Designing an antibody against an FHA domain

How does an antibody grip a surface where charged and greasy groups lie side by side? This site on an FHA domain-containing protein from Planctomycetota mixes acidic and amide side chains with hydrophobic ones, and any polar group that loses its water needs a new partner.

The target sequence is: MARLILKSAVFAEGDIELSEFDLPVTLGRSHRADITINDLLLSRIHAKIGLGANGGFEIIDNESTNLTIVNNQDIDRVRLKTGDCILLGDTEIFVEIDAPEIDTHEKTTRELPLLNPREPVDPQ

The starting antibody Fv is: VH: QVQLVQSGAEVKKPGSSVKVSCKAFGGSINNYSISWVRQAPGQGLEWMGRITPLYDYTNYAQKFQGRVTLIADKSTNTAYMELSSLRSEDTAVYYCAGFDLKLQGRRLEIWGQGTMVTVSS VL: DIQMTQSPSSLSASVGDRVTITCRASQGINNRLAWYQQKPEKAPKSLIYAASTLQSGVPSRFSGSGSGTDFTLTISSLQPEDFATYYCQQSRRGPWTFGGGTKVEIK

Here is the predicted structure of the unmutated complex.
């Protein structure tokens, strides 16, 4: 099974590795998001990543104030591919999809708490 | 702070290519997204594209898509811009400029000194 | 592409004057607006980013304001060293586009 790898300079604990078993995940400014990003331009729950109807990893804008941008285009929903750049606020997230010939869903996923306890709780 | 030092001026014929280098000193090029910006004589600034070496990411302005290639060599801490099929309107000063991946506020904080490229017969 | 329209294209002012330069984006760009100063035969220099945040080392007579589509650079008391061309730039979406520039001339 494919792995989605999210890469960003703002990820203090390194790359975030997701498999289908981790989805869906939310991204946002709030500690309630599965992936918390400390960026004032993000909505509390800004976007989510899930599996698309035809398979593959998909990012979906969650009615964000500042929109979700993939490869310089505003998106509502788009299938992710290796080389994509997701922009949420000022935060760039680079995409790698590792699709081995044999399903390797047992690969260690990076432990990332669903809440980021270091983030202050702002008005949501 | 990192400093960006560019290669020297070049004179080129129409139809040829040019490759301008941009070497980083005092820090790793991997900490930056490097943009290329040109300025024709007496004209304003024009963004051509950028490269983020750490993530092997390139993004080009549509005007230059197909003619510009941005490259980074991590082992020499150097970014390159190659522009092909040169025309006289490509005569300009070419700048490299850095955006620190870890800082908030997207802006071109550090700039190379510029490289004059003249395209004439 | 997002077009950035600067006004005026040039201006003349005396030392000590308050100078205002405007920049308008063809689409909303939030606060993703930077201002640069460029002197003749020199590379541009970052002045302001995120619409209103002064770059380190920039004198406090420079200020920026605005959000969305309309932005302003203000020099509260023009100094002789402020002779330059000023550019705005959006970084909301690629390509990162510059305004046409505003040349500031001092008597």
């Amino acid at each position: 099974m494919a792995r989605l790898i999210l890469k960003s300079a703002v990820f203090a604990e390194g790359d975030i590795e997701l498999s289908e078993f981790d989805l869906p995940v939310t991204l946002g400014r709030s500690h309630r998001a599965d992936i918390t990003i400390n960026d004032l331009l993000l909505s509390r729950i800004h976007a989510k990543i899930g599996l698309g109807a035809n398979g593959g990893f998909e990012i979906i804008d969650n009615e964000s104030t500042n929109l979700t941008i993939v490869n310089n285009q505003d998106i509502d929903r788009v299938r992710l591919k290796t080389g994509d750049c997701i922009l949420l606020g000022d935060t760039e997230i680079f995409v790698e999809i590792d699709a081995p010939e044999i399903d390797t869903h047992e690969k260690t996923t990076r432990e990332l708490p669903l809440l980021n306890p270091r983030e202050p709780v702002d008005p949501q | 702070q990192v400093q960006l030092v560019q290669s020297g001026a070049e004179v080129k014929k129409p139809g040829s290519s040019v490759k301008v280098s941009c070497k980083a000193f005092g820090g790793s090029i991997n900490n930056y997204s490097i943009s290329w910006v040109r300025q024709a004589p007496g004209q304003g600034l024009e963004w051509m594209g950028r490269i983020t070496p750490l993530y092997d990411y390139t993004n080009y302005a549509q005007k230059f898509q197909g003619r510009v290639t941005l490259i980074a060599d991590k082992s020499t801490n150097t970014a390159y811009m190659e522009l092909s099929s040169l025309r006289s309107e490509d005569t300009a000063v070419y700048y490299c400029a850095g955006f620190d991946l870890k800082l908030q506020g997207r802006r071109l904080e550090i700039w190379g000194q510029g490289t004059m490229v003249t395209v004439s017969s | 592409d997002i077009q950035m329209t600067q006004s005026p294209s040039s201006l003349s002012a005396s030392v000590g004057d308050r100078v205002t330069i405007t920049c308008r984006a063809s689409q909303g760009i939030n606060n993703r607006l930077a201002w640069y100063q460029q002197k003749p035969e020199k590379a541009p220099k970052s002045l302001i980013y995120a619409a209103s945040t002064l770059q380190s080392g920039v004198p406090s007579r420079f200020s920026g304001s605005g959000s969305g589509t309309d932005f302003t650079l203000t020099i509260s008391s023009l100094q002789p060293e402020d002779f330059a061309t000023y550019y705005c730039q959006q970084s909301r979406r690629g390509p990162w586009t510059f305004g046409g520039g505003t040349k500031v001339e001092i008597k």

All structures and binding outcomes here are predicted, not measured. Numbering runs sequentially along each chain, and each candidate is built on and compared with the running best, initially the starting antibody.

What does heavy-chain F99Q/light-chain G94I do?

Result: The pair is predicted to stabilize the complex and becomes the running best. Heavy-chain Phe99 grazes target Glu92, whereas Gln99 has no lasting partner. Light-chain position 94 keeps its backbone hydrogen bond to target Asn72, while light-chain contacts with target Leu41 and the Asn66 backbone disappear. These changes do not explain the gain.

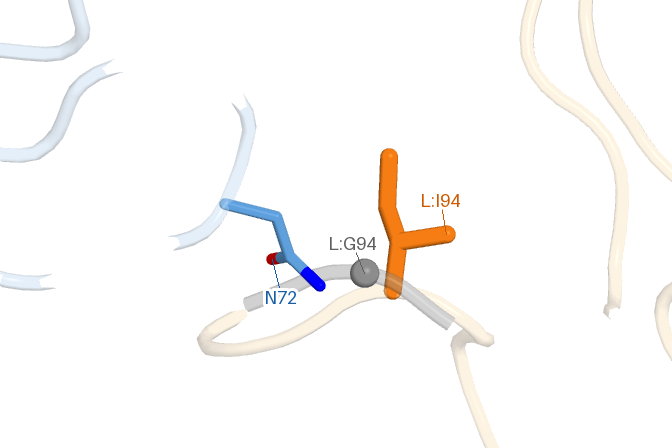
Light-chain G94I beside target Asn72, with the old residue gray, the new one orange and the target blue. Throughout, dashed lines are the polar contacts of just the one model drawn; the text counts only contacts that most of the models share.

How does heavy-chain Y55R/Q104R fare?

Result: It is predicted to destabilize the complex severely and is dropped. Heavy-chain Tyr55 rests against target Lys7, Ser8 and Phe94 and hydrogen-bonds to the Ala9 backbone, while Gln104 skims nearby target loops. Neither arginine can be placed reliably. Trading a ring for a positive charge beside Lys7 could be costly, but either mutation may be responsible.

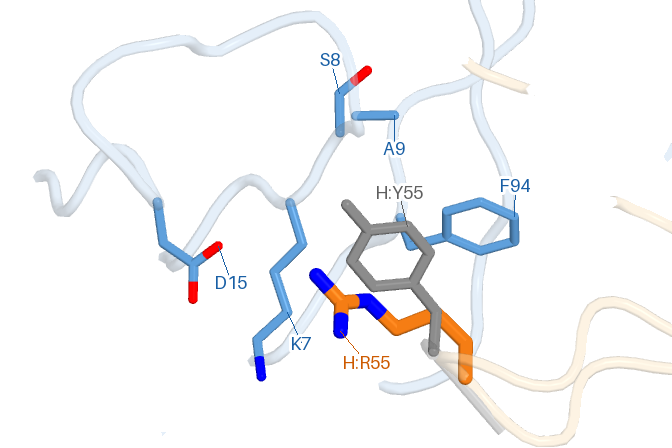
Heavy-chain Y55R with target Lys7, Ser8, Ala9 and Phe94.

What follows from heavy-chain Y57T?

Result: Strong destabilization is predicted, so tyrosine stays. Its ring lies against target Cys85 and Phe94, while threonine reaches only Phe94. The short side chain probably leaves this hydrophobic patch underfilled, despite a new hydrogen bond from heavy-chain Gln104 to target Asp39.

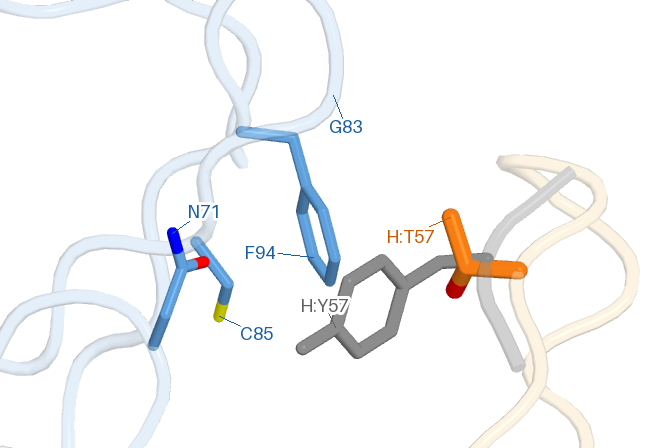
Heavy-chain Y57T with target Cys85 and Phe94.

What about heavy-chain Q104Y/light-chain I94Y?

Result: Predicted stability is essentially unchanged, and the running best stands. Heavy-chain Tyr104 settles against target Asn38 and Asp39, which glutamine only brushes. Light-chain Tyr94 keeps the backbone bond to target Asn72 and adds packing there. More contact need not mean more stability.

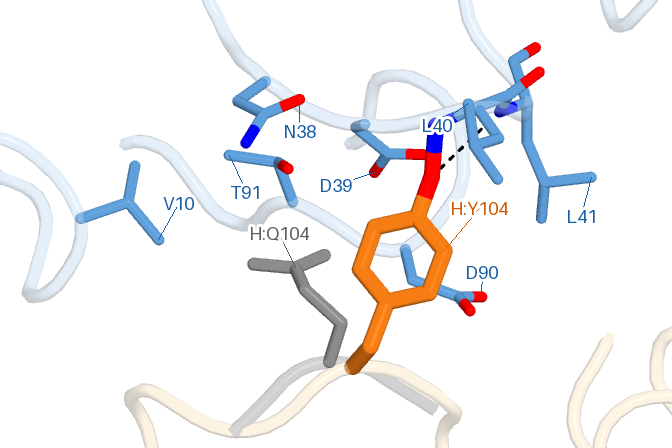
Heavy-chain Q104Y with target Asn38, Asp39 and Asp90.

How does the complex respond to heavy-chain T52S/light-chain I94G?

Result: Its modelled stability holds level, and neither mutation is kept. Heavy-chain Ser52, like threonine, hardly reaches target Phe94. Light-chain Gly94 preserves the bond to target Asn72, which requires no side chain. The antibody shifts, bringing light-chain Arg92 to target Asn66 and Ile69 but breaking the hydrogen bond from light-chain Arg32 to target Gly89.

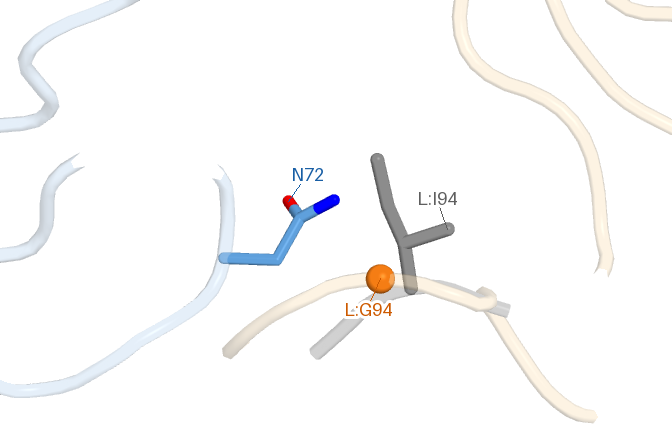
Light-chain I94G beside target Asn72.

What is the effect of light-chain R93D?

Result: This mutation is predicted to destabilize the complex and is rejected. Light-chain Arg93 forms a salt bridge with target Asp74, while aspartate finds no steady partner. The charge reversal likely replaces attraction with repulsion.

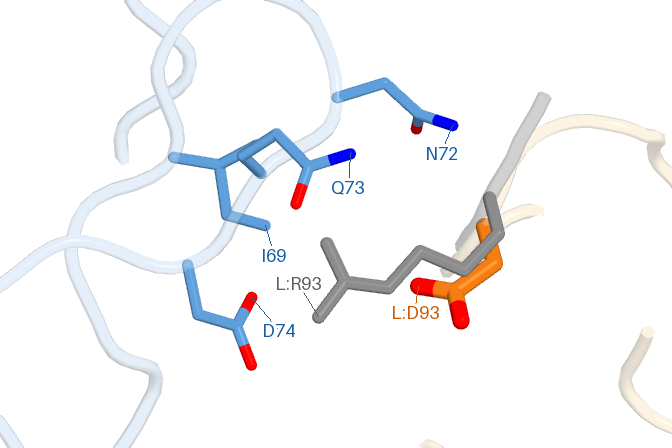
Light-chain R93D with target Asn72 and Asp74.

Where does heavy-chain Y57L/R106F lead?

Result: The candidate is predicted to destabilize the complex greatly and is discarded. Heavy-chain Tyr57 covers target Cys85 and Phe94, and heavy-chain Arg106 lies along target Leu87 and Asp90 while pairing with Glu92. The replacements' positions are uncertain. Phenylalanine cannot form that salt bridge, though this candidate alone cannot divide the blame.

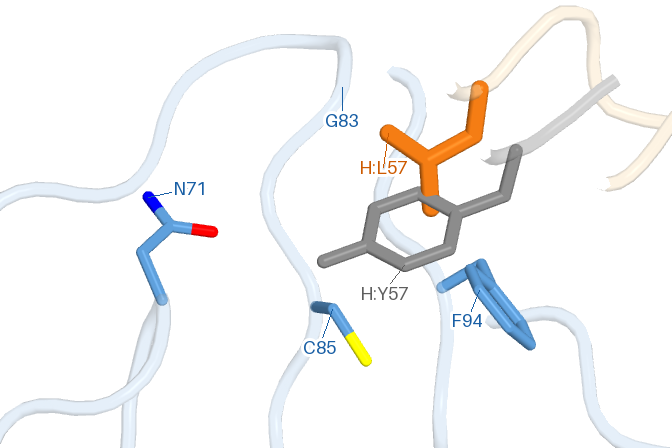
Heavy-chain Y57L with target Cys85 and Phe94.

What happens with heavy-chain L101M/light-chain N30G?

Result: Little change in stability is predicted, so the running best remains. Methionine loosens the contact that heavy-chain Leu101 makes with target Ala9, and glycine removes the hydrogen bond from light-chain Asn30 to target Asn66. Neither interaction appears essential here.

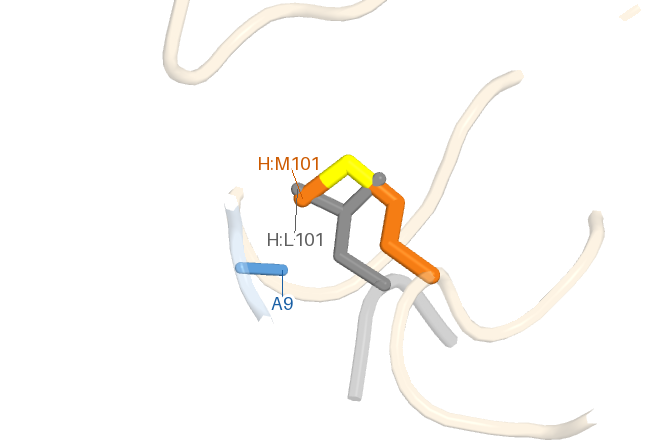
Heavy-chain L101M beside target Ala9.

How does heavy-chain Y57L/light-chain R93V compare?

Result: A large predicted destabilization rules it out. Heavy-chain Leu57 keeps target Phe94 but loses Cys85, and light-chain Val93 leans on target Asn72 in place of the Asp74 salt bridge. New contacts elsewhere with target Asp39 and Ile69 apparently cannot compensate.

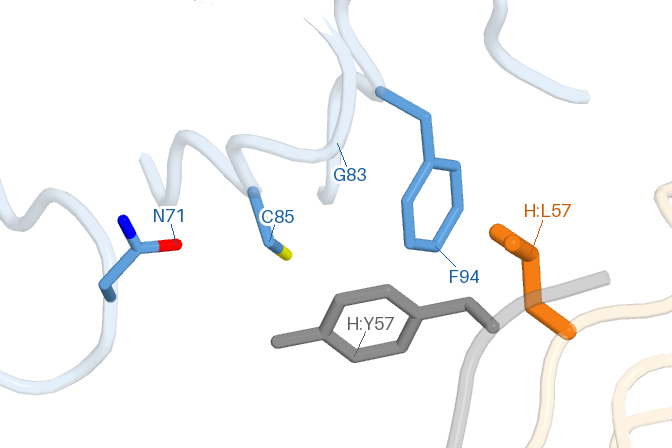
Heavy-chain Y57L with target Asn71, Gly83, Cys85 and Phe94.

What does heavy-chain Y57L do alone?

Result: It is predicted to destabilize the complex and is set aside. Leucine loses target Cys85 and only grazes Phe94 as the antibody shifts, although heavy-chain Gln104 gains contact with target Asp39 and Asp90. Hydrophobicity alone seems insufficient without tyrosine's broad ring. The penalty is milder than in either paired candidate, suggesting that heavy-chain R106F and light-chain R93V each add harm.

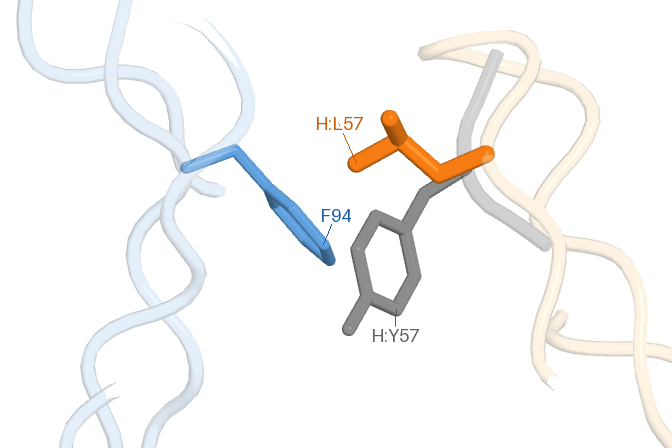
Heavy-chain Y57L beside target Phe94, with the old binder laid onto the new pose.

What comes of heavy-chain L103S/light-chain R32Y?

Result: Together they are predicted to stabilize the complex, giving a new running best. Neither residue at heavy-chain position 103 holds onto the target. Light-chain Tyr32 gives up arginine's salt bridge to target Asp90, retains the packing and hydrogen bond at Gly89, and adds packing against Leu41. Light-chain Arg92 also regains its bond to the target Asn66 backbone. A ring with a polar tip plausibly suits this mixed patch, but the serine may contribute too.

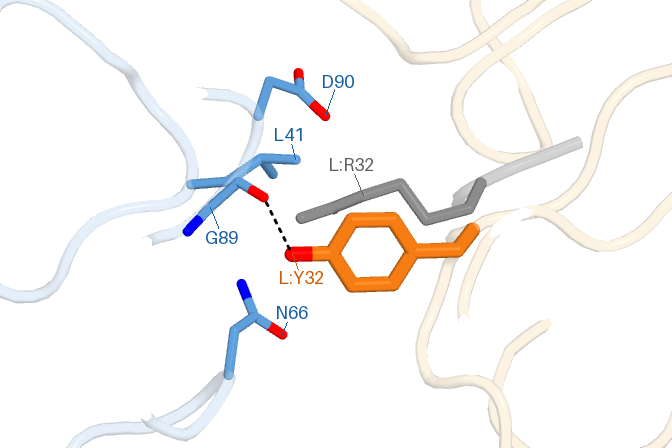
Light-chain R32Y with target Leu41, Asn66, Gly89 and Asp90.

How does light-chain R93D behave in this background?

Result: It is predicted to destabilize the complex sharply, and arginine stays. Aspartate loses both the salt bridge to target Asp74 and a hydrogen bond to the Asn72 backbone. Light-chain Tyr32 also leaves target Leu41, and light-chain Arg92 loses its bond to target Asn66. This wider disruption may explain the heavier penalty.

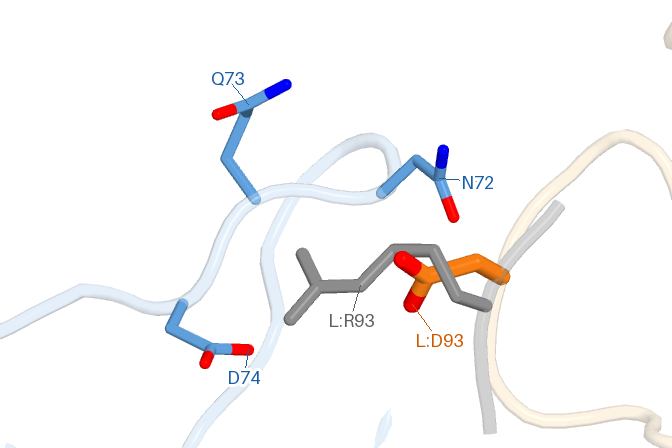
Light-chain R93D with target Asn72, Gln73 and Asp74.

What does light-chain I94F bring?

Result: Phenylalanine is predicted to stabilize the complex and joins the running best. Like isoleucine in this background, it rests against target Asn72 and bonds to it through the backbone. Elsewhere, heavy-chain Gln104 gains a hydrogen bond to target Asp39. The ring may fit better, but the contacts do not settle this, and tyrosine here brings no gain in the earlier paired candidate.

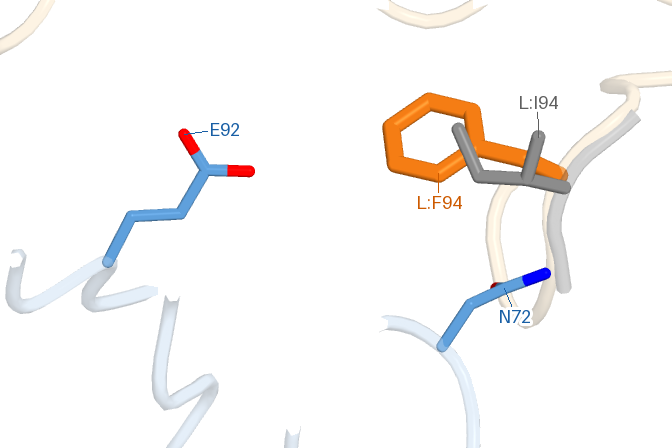
Light-chain I94F with target Asn72 and Glu92.

How does heavy-chain T52I fare?

Result: The complex is predicted to be about as stable as before, so threonine stays. Isoleucine presses against target Phe94, which threonine only skims, and heavy-chain Tyr55 gains a bond to the target Ser8 backbone. Extra packing may add little where the antibody's tyrosines already cover Phe94.

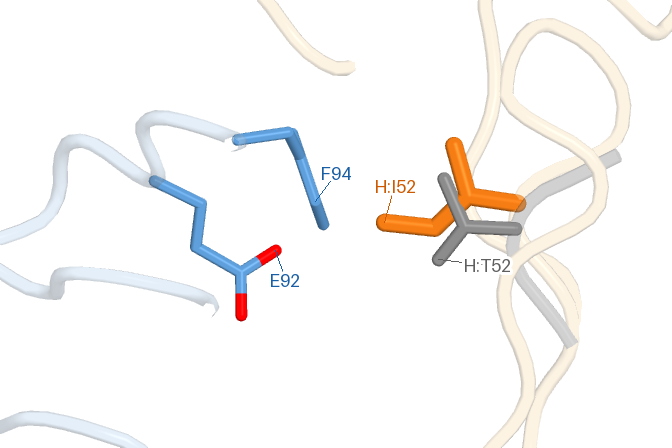
Heavy-chain T52I with target Glu92 and Phe94.

What about heavy-chain T52I/D100N?

Result: No clear change in stability is predicted, and the pair is not kept. Heavy-chain Ile52 again meets target Phe94, while neither Asp100 nor Asn100 steadily engages the target. The antibody shifts without evident benefit.

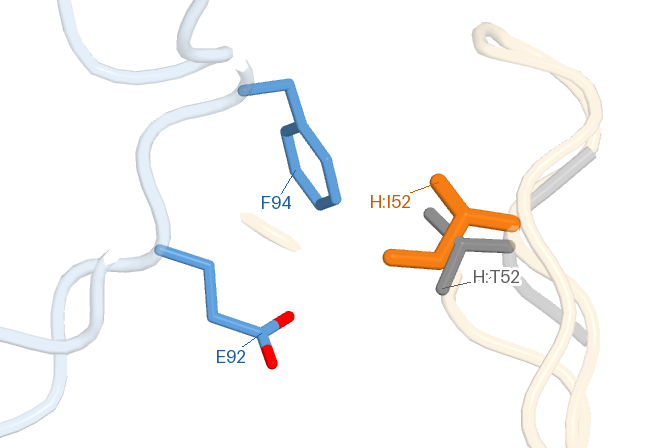
Heavy-chain T52I beside target Glu92 and Phe94.

The best design overall carries heavy-chain F99Q/L103S and light-chain R32Y/G94F. It is predicted to form a far more stable complex than the starting antibody, with a confidently modelled interface.

Its sequence is: VH: QVQLVQSGAEVKKPGSSVKVSCKAFGGSINNYSISWVRQAPGQGLEWMGRITPLYDYTNYAQKFQGRVTLIADKSTNTAYMELSSLRSEDTAVYYCAGQDLKSQGRRLEIWGQGTMVTVSS VL: DIQMTQSPSSLSASVGDRVTITCRASQGINNYLAWYQQKPEKAPKSLIYAASTLQSGVPSRFSGSGSGTDFTLTISSLQPEDFATYYCQQSRRFPWTFGGGTKVEIK

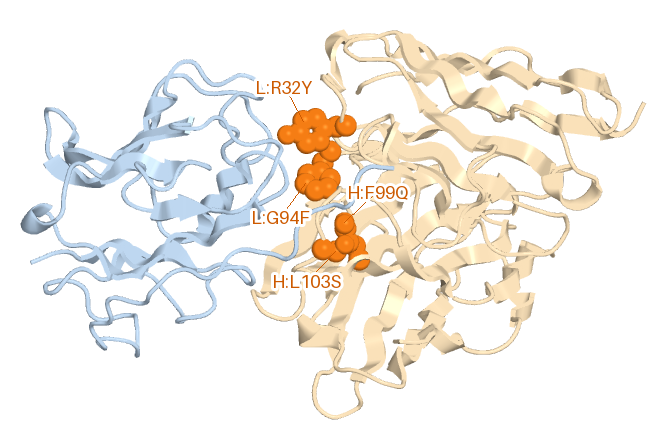
The final complex, with the target pale blue, the binder pale orange and side chains that differ from the start as orange spheres.

So what does this target want? The predictions favor aromatic rings over its hydrophobic strands: heavy-chain Tyr57 against target Cys85 and Phe94, and probably heavy-chain Tyr55 beside it. They also favor positive partners for particular acids, most clearly light-chain Arg93 for target Asp74. Heavy-chain Arg106 and the untested Arg50 pair with target Glu92, while heavy-chain Gln104 and the Gly105 backbone hydrogen-bond to target Asp90.

On the target's loops, the predictions favor light-chain Phe94 against Asn72 and, alongside heavy-chain Ser103, light-chain Tyr32 against Leu41 and Gly89. They show little preference among the residues tried at heavy-chain position 52. They argue against shrinking heavy-chain Tyr57, reversing the charge of light-chain Arg93 and, less certainly, replacing that arginine or heavy-chain Arg106 with a hydrophobic side chain.